The target was the beta subunit of archaeal translation initiation factor 2, the factor that delivers initiator tRNA to the ribosome.

Target sequence: MLKRARAALPEKTLAYERFEPPVPETQIQGSKTILRNFELICTKLRREPALLSKYLSKELAVPATIDGGKLILHGKVYDRMLNEKLSNFISSYVVCKECKRPDTKLVDGAHGIRTLVCEACGARAPAK

The site lay mainly on loops, bordered by a helix and a strand, and was approached by a 63-residue minibinder.

Starting binder: SKRAIVAYFLRKAWPALSPQARENAVNISRDFLDGEISEDQFREHQDIISDKVPGFDFSELNQ

Computed backbone of the complex, before any changes:
Amino acid sequence: MLKRARAALPEKTLAYERFEPPVPETQIQGSKTILRNFELICTKLRREPALLSKYLSKELAVPATIDGGKLILHGKVYDRMLNEKLSNFISSYVVCKECKRPDTKLVDGAHGIRTLVCEACGARAPAK
Amino acid sequence: SKRAIVAYFLRKAWPALSPQARENAVNISRDFLDGEISEDQFREHQDIISDKVPGFDFSELNQ
């Protein structure tokens, strides 16, 4: 009885109101930092691993190597800094600026300018 | 040589780096010398640091 009533709830409202960014799972190992759930993060954000890897390497000022679904950061990077940079990536390159949904893609344009295209509301905006 | 590249990089970048960034720079340089990161990765790192340190230029070592 209750399971059938639950199925009648509108699903779109939950997605619109509750985008939960992935939480990084990090481990400092010697002089390096291992982002253990890197592949999952890329999958949830619908972004290529190379794109996020390059962004994080630049923002954290440490080399990054993709290894077996993990990201190896060649430096000690604490959770606060990593979370800040990931949050900035999500707000700049993933979340639609008009409807706030994460259902977006990046489209490469002329002169290396990228456009964030929302598949939910159709909005288009320059990406940084 | 790799050691000369590292010595120049550390000397040139050091004044602009925070204490935490200096520790990372030493460890990154060690990883480069040990072959754990490639020459391309080290060059990309140098480029990132160059953007943060005006006038930084590695061309003198690559002559």

On the target, A61, V62 and P63 formed a nonpolar loop beside H74 and G75, with S31, K32, K58, K76 and Y78 around the edges. The binder faced this surface with its second and third helices and the loop between them. All structures and binding effects here were computed and would need confirming by experiment. Each mutant was built on, and compared with, the best design so far, called the reference.

The R30Q mutant, modelled with the target, seemed no different as a binder. R30, in the binder's second helix, had hydrogen-bonded to target S31, whereas glutamine made no lasting contact. That bond was apparently dispensable, and the starting design remained the reference.

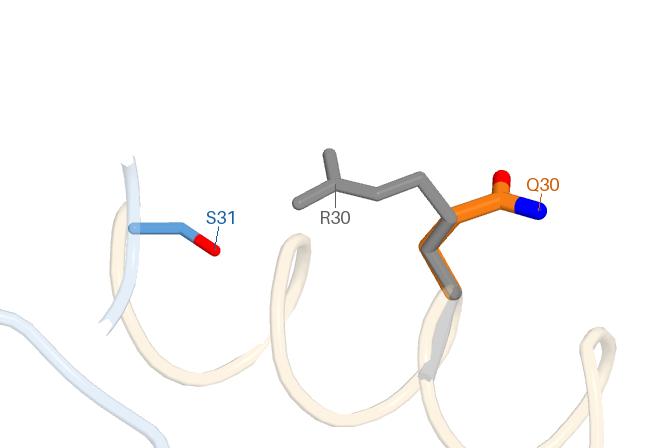
R30Q near target S31, with the old side chain in gray, the new one in orange and target residues in blue. Dashes in these pictures mark polar contacts in a single prediction; the text goes by what most predictions agree on, which may be fewer bonds.

E23D/E36R/I48V/I49A was predicted to lose much of its affinity and was dropped. Binder E23 and E36 had formed salt bridges with target K76 and K32, while I48 rested on K58 and A61, and I49 only grazed A61. The mutant could not be placed reliably. A shortened acid, a reversed charge and smaller nonpolar groups were all possible causes.

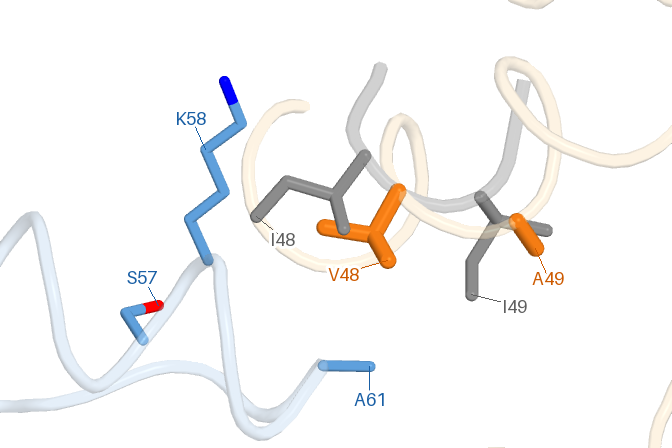
I48V and I49A, overlaid on the reference pose, near target S57, K58 and A61.

Relative to the reference, R30T/D31N/E36D/Q41D probably bound far worse in the model, which found no dependable pose. Besides altering R30, it neutralized binder D31, a partner of target K32 and H74, and shortened E36. It also replaced Q41, which had hydrogen-bonded to target T65 and the A64 backbone. The effects could not be separated, and none of the mutations was kept.

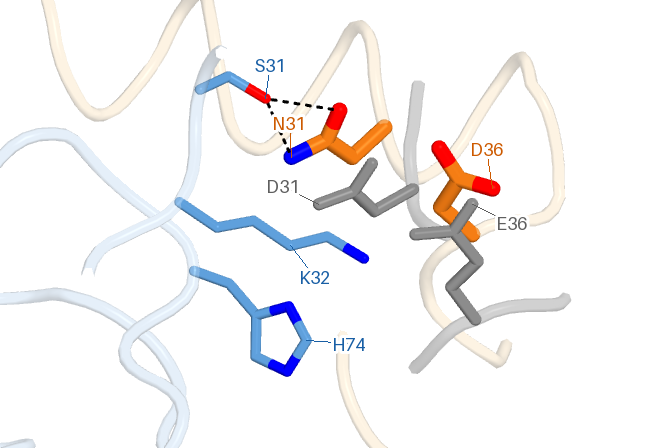
D31N and E36D near target S31, K32 and H74.

For L61Y, the computed strength of binding stayed about the same. Neither side chain at this binder loop position made steady contact with the target, so the ring presumably had nothing to engage. Leucine stayed.

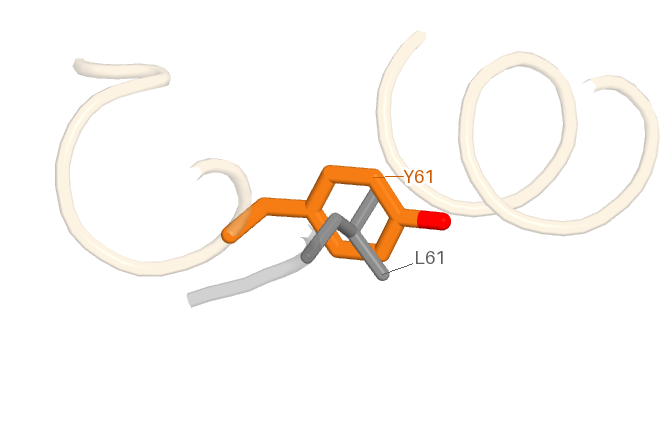
L61Y, with no target residue close enough to be drawn.

The modelled H45Y mutant appeared to be a stronger binder. Histidine, in the third helix, had lain against target P63, and tyrosine reached A61 as well. The larger ring likely covered more of the nonpolar loop, and this mutant became the reference.

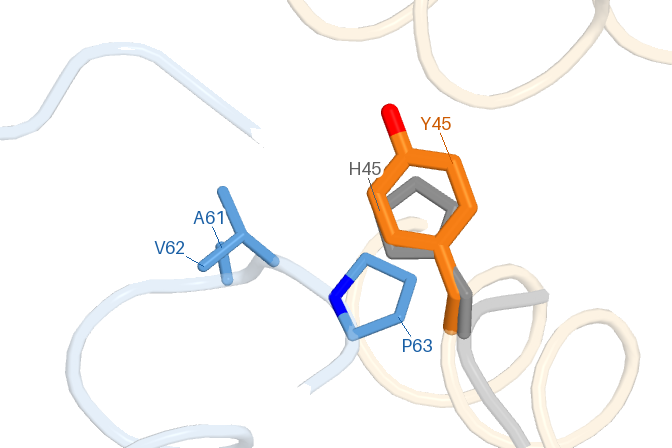
H45Y beside target A61, V62 and P63.

I28M was expected to lose a great deal of affinity. From the second helix, isoleucine had nestled among target V62, P63 and H74, but with methionine no reliable pose emerged. Since both are nonpolar, shape seemed to matter, with a long, flexible chain perhaps fitting less well than a compact, branched one. Isoleucine was retained.

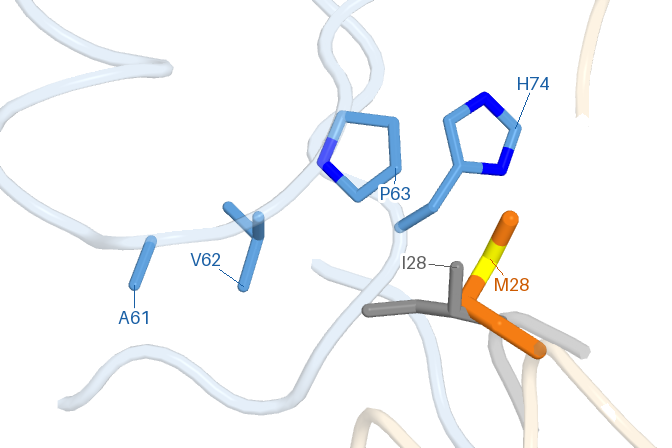
I28M among target A61, V62, P63 and H74.

Compared with the reference, I28R was also predicted to bind far worse and was discarded. Again the pose was uncertain. Arginine would have brought both extra length and a charge into a largely nonpolar contact, where shedding its surrounding water would probably be costly.

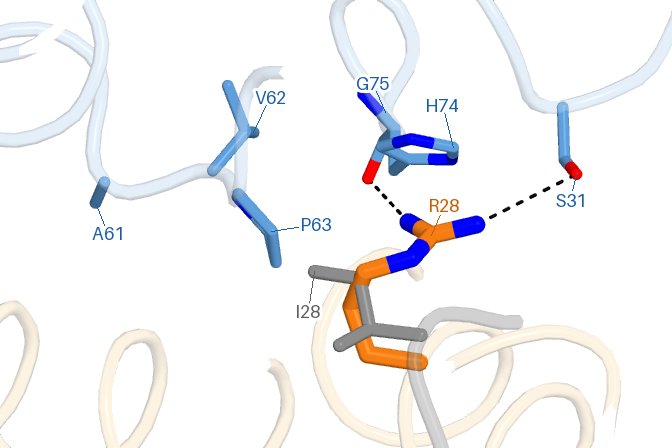
I28R near target V62, P63, H74 and G75.

With E23Y/N24K/I37A/Q41W, the calculated binding strength fell sharply, and no trustworthy pose remained. The mutations removed the acid paired with target K76 and replaced N24, which had touched G75 and hydrogen-bonded to the K76 backbone. They also trimmed I37, a loop residue against target P63 and H74, and added bulk at binder position 41. No single cause could be identified, and the set was dropped.

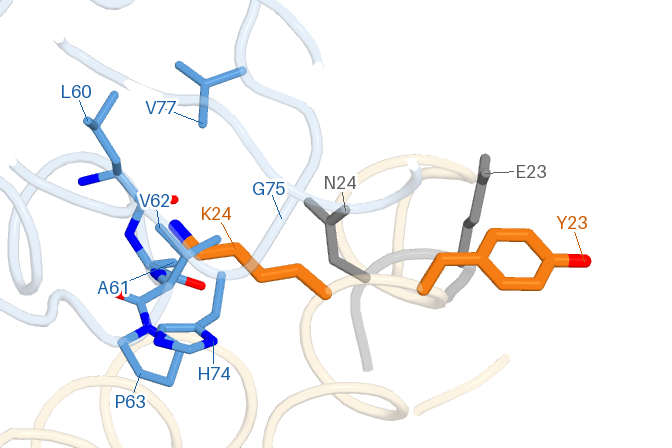
E23Y and N24K, overlaid on the reference pose, near target V62, H74 and G75.

Q41L, modelled in the complex, seemed a stronger binder and became the reference. This third-helix position exchanged its hydrogen bonds to target A64 and T65 for nonpolar contact with P63. Binder I48 gained contact with S57, while D31 lost its bond to H74 and I37 left P63. Covering the proline was apparently worth more than polar bonds that must compete with water.

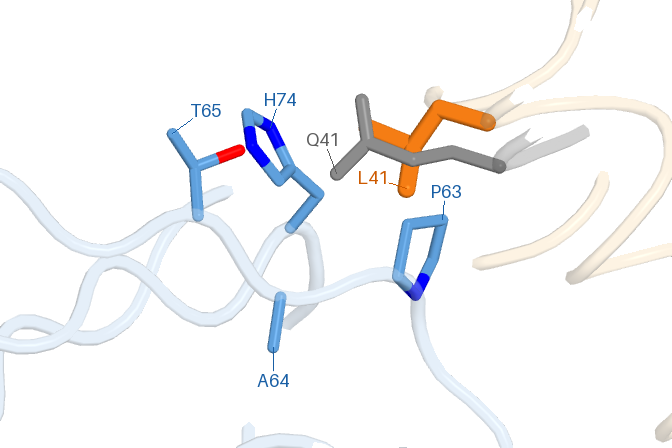
Q41L beside target P63, A64, T65 and H74.

N27R was predicted to suffer a large loss of affinity and was not kept. Arginine still touched target S31, as asparagine had. Farther along the second helix, however, E23 lost its salt bridge to K76, and N24 lost both G75 and the K76 backbone. The long, positive side chain may have unsettled this stretch of the interface.

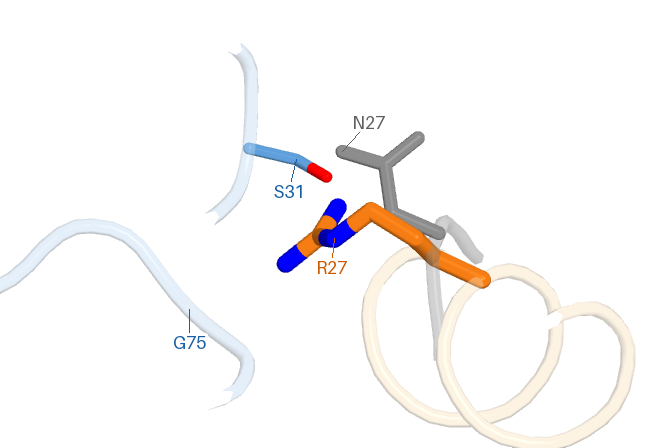
N27R near target S31 and G75.

Against the reference, D31H probably bound much worse, according to the model. Aspartate now only brushed target S31 and K32, whereas histidine hydrogen-bonded to S31 and leaned on K32. These added contacts did not explain the result, although losing a negative charge near the lysine may have mattered. Aspartate stayed.

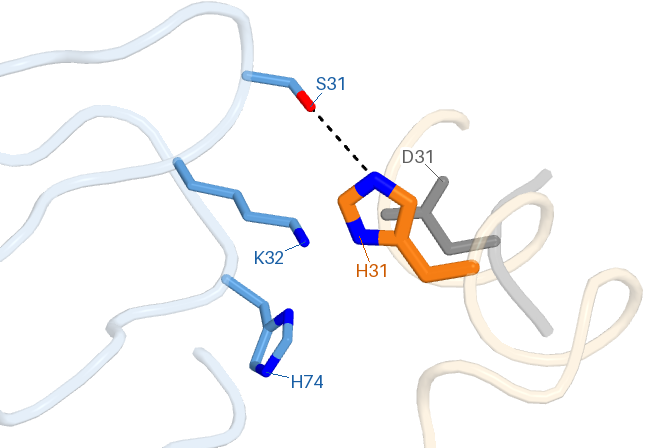
D31H near target S31, K32 and H74.

For N24E, the predicted strength of binding shrank greatly. Asparagine had fitted against target V62 and G75 and bonded to the K76 backbone, while glutamate barely reached them. The E23 salt bridge and Y45's contacts with A61 and V62 also disappeared, though D31 regained H74 and I37 regained P63. The short, neutral amide evidently suited this spot better and was retained.

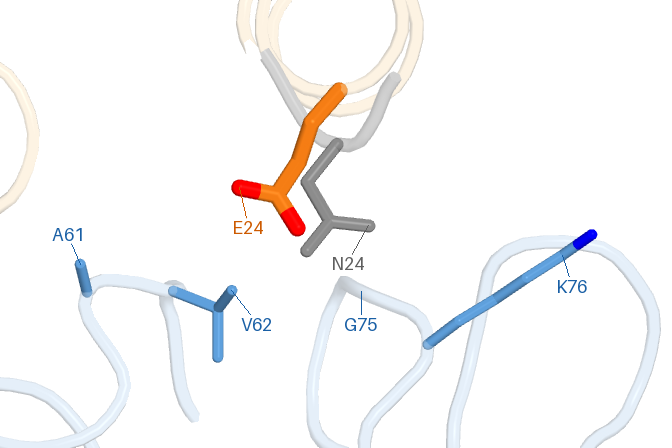
N24E near target A61, V62, G75 and K76.

In the modelled complex, Q20M/A21Q/I28L/K52Y appeared to bind more strongly, and it became the reference. Methionine settled on target Y78, which Q20 had only skimmed, and Q21 made a new contact with A61. L28 kept P63 and H74 but not V62. Y52 stayed on A61, as lysine had, and added a hydrogen bond to the K58 backbone.

Elsewhere, binder D51 formed a salt bridge with target K58, L41 reached H74 and I48 reached P63, while I37 left H74 and Y45 left A61. Broader coverage of the site's edges plausibly helped, but the credit belonged to the set as a whole.

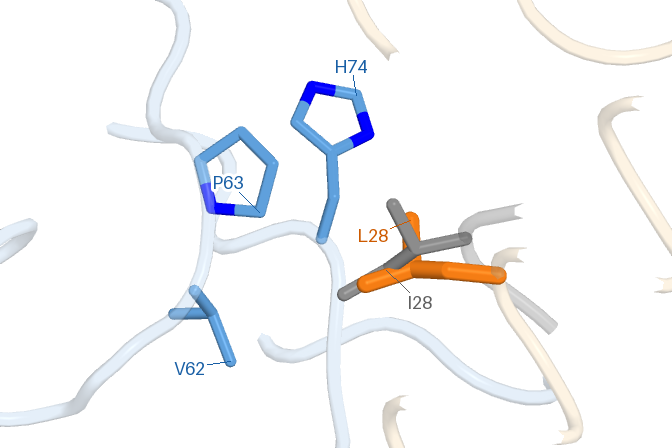
I28L beside target V62, P63 and H74.

L28I/D31N/Y45H/I49L was computed to lose considerable affinity and was set aside. I28 touched target H74 without P63, and H45 touched P63 without V62. N31 preserved aspartate's hydrogen bond to S31, and position 49 still hardly met A61. Thinner coverage of the nonpolar loop fitted the earlier H45Y result, but the lost charge might also have contributed.

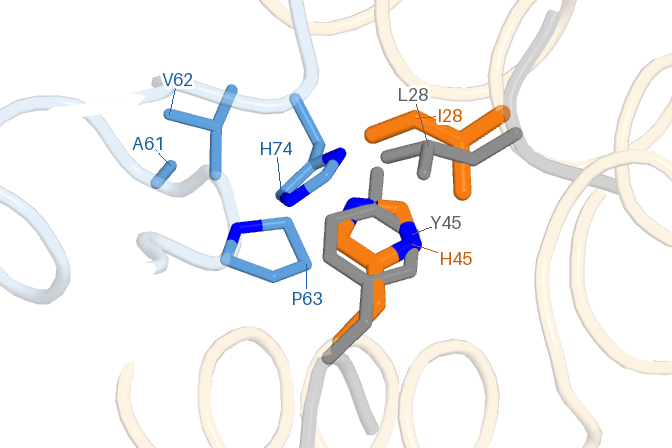
L28I and Y45H near target A61, V62, P63 and H74.

Relative to the reference, P19D/Q21A/L28I/E44D was predicted to bind worse and was not adopted. Binder position 19 stayed clear of the target, A21 gave up the contact with A61, and D44 lost glutamate's faint contacts. I28 added V62 and I37 regained H74, but I48 left P63. With gains and losses mixed, no one mutation could be blamed.

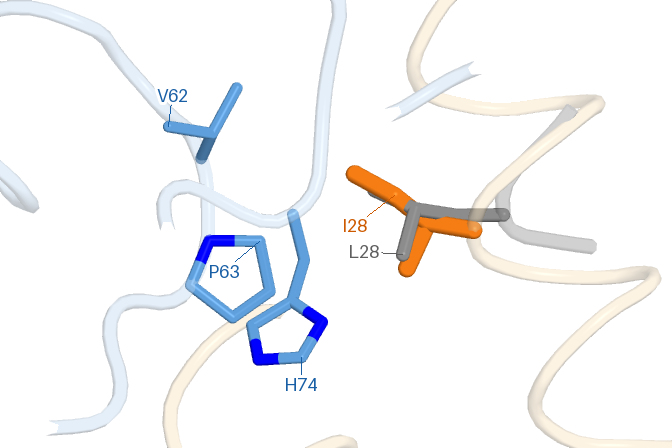
L28I near target V62, P63 and H74.

For M20K, the modelled binding strength declined. Lysine kept contact with target Y78 and also touched K76, placing like charges close together. Neutral methionine probably made a better neighbor for both residues, and it stayed.

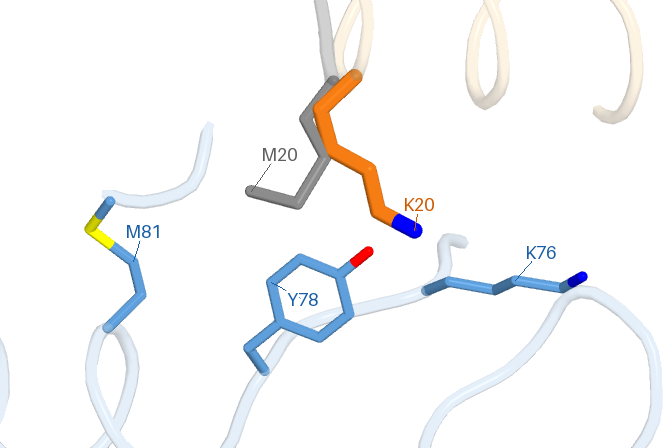
M20K near target K76, Y78 and M81.

The N24Q/L28V/I48H/Y52N mutant seemed a far weaker binder when modelled, and was rejected. Q24 lost the bond to the target K76 backbone, V28 retained only P63, H48 retained only A61, and N52 made no steady contact. The binder shifted, bringing D31 against K32 and H74 while M20, Q21 and E23 lost their partners. The new contacts apparently could not offset such widespread losses.

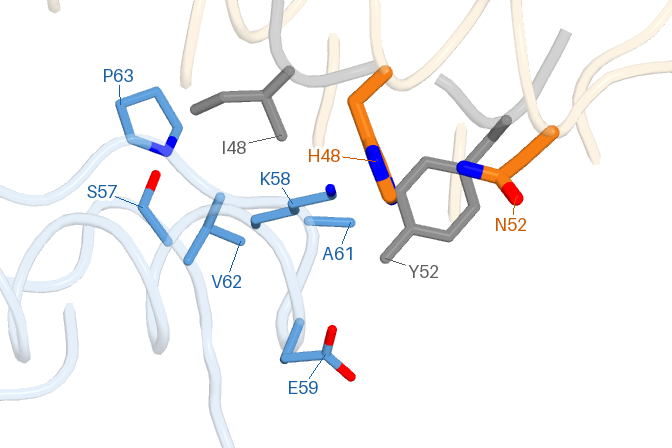
I48H and Y52N near target K58, A61, V62 and P63.

The best design therefore carried Q20M/A21Q/I28L/Q41L/H45Y/K52Y. It had a confidently modelled interface and was predicted to bind far better than the starting design.

Final binder: SKRAIVAYFLRKAWPALSPMQRENAVNLSRDFLDGEISEDLFREYQDIISDYVPGFDFSELNQ

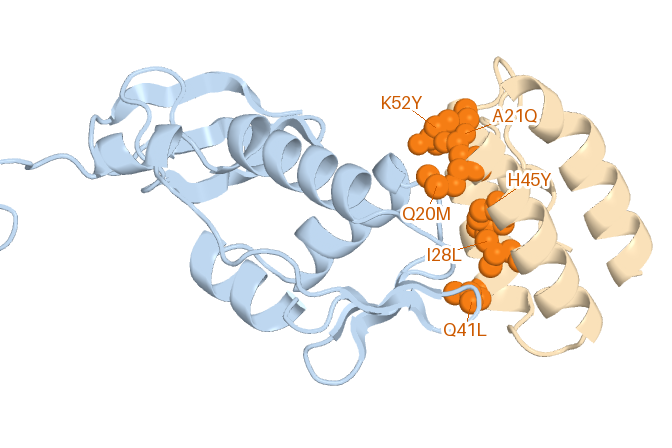
The final complex, with the target in pale blue, the binder in pale orange and the mutated side chains as orange spheres.

Overall, the predictions favored nonpolar coverage of target A61, V62, P63 and H74. On the binder, this meant leucine or isoleucine at 28, leucine at 41 and tyrosine at 45, supported by I48. Around that center, they favored small, neutral amides at 24 and 27, with N24 bonding to the target K76 backbone, along with aspartate at 31 and methionine over lysine at 20. The best design also paired E23 with target K76 and D51 with K58, and set Q21 and Y52 against A61, although these were never tested alone.

The predictions argued against methionine or arginine at binder position 28, glutamate at 24, histidine at 31 and added positive charge at 20 or 27. The substitutions tried alone at binder positions 30 and 61 made little difference. A side chain's shape and charge seemed to matter more than whether it simply added a contact.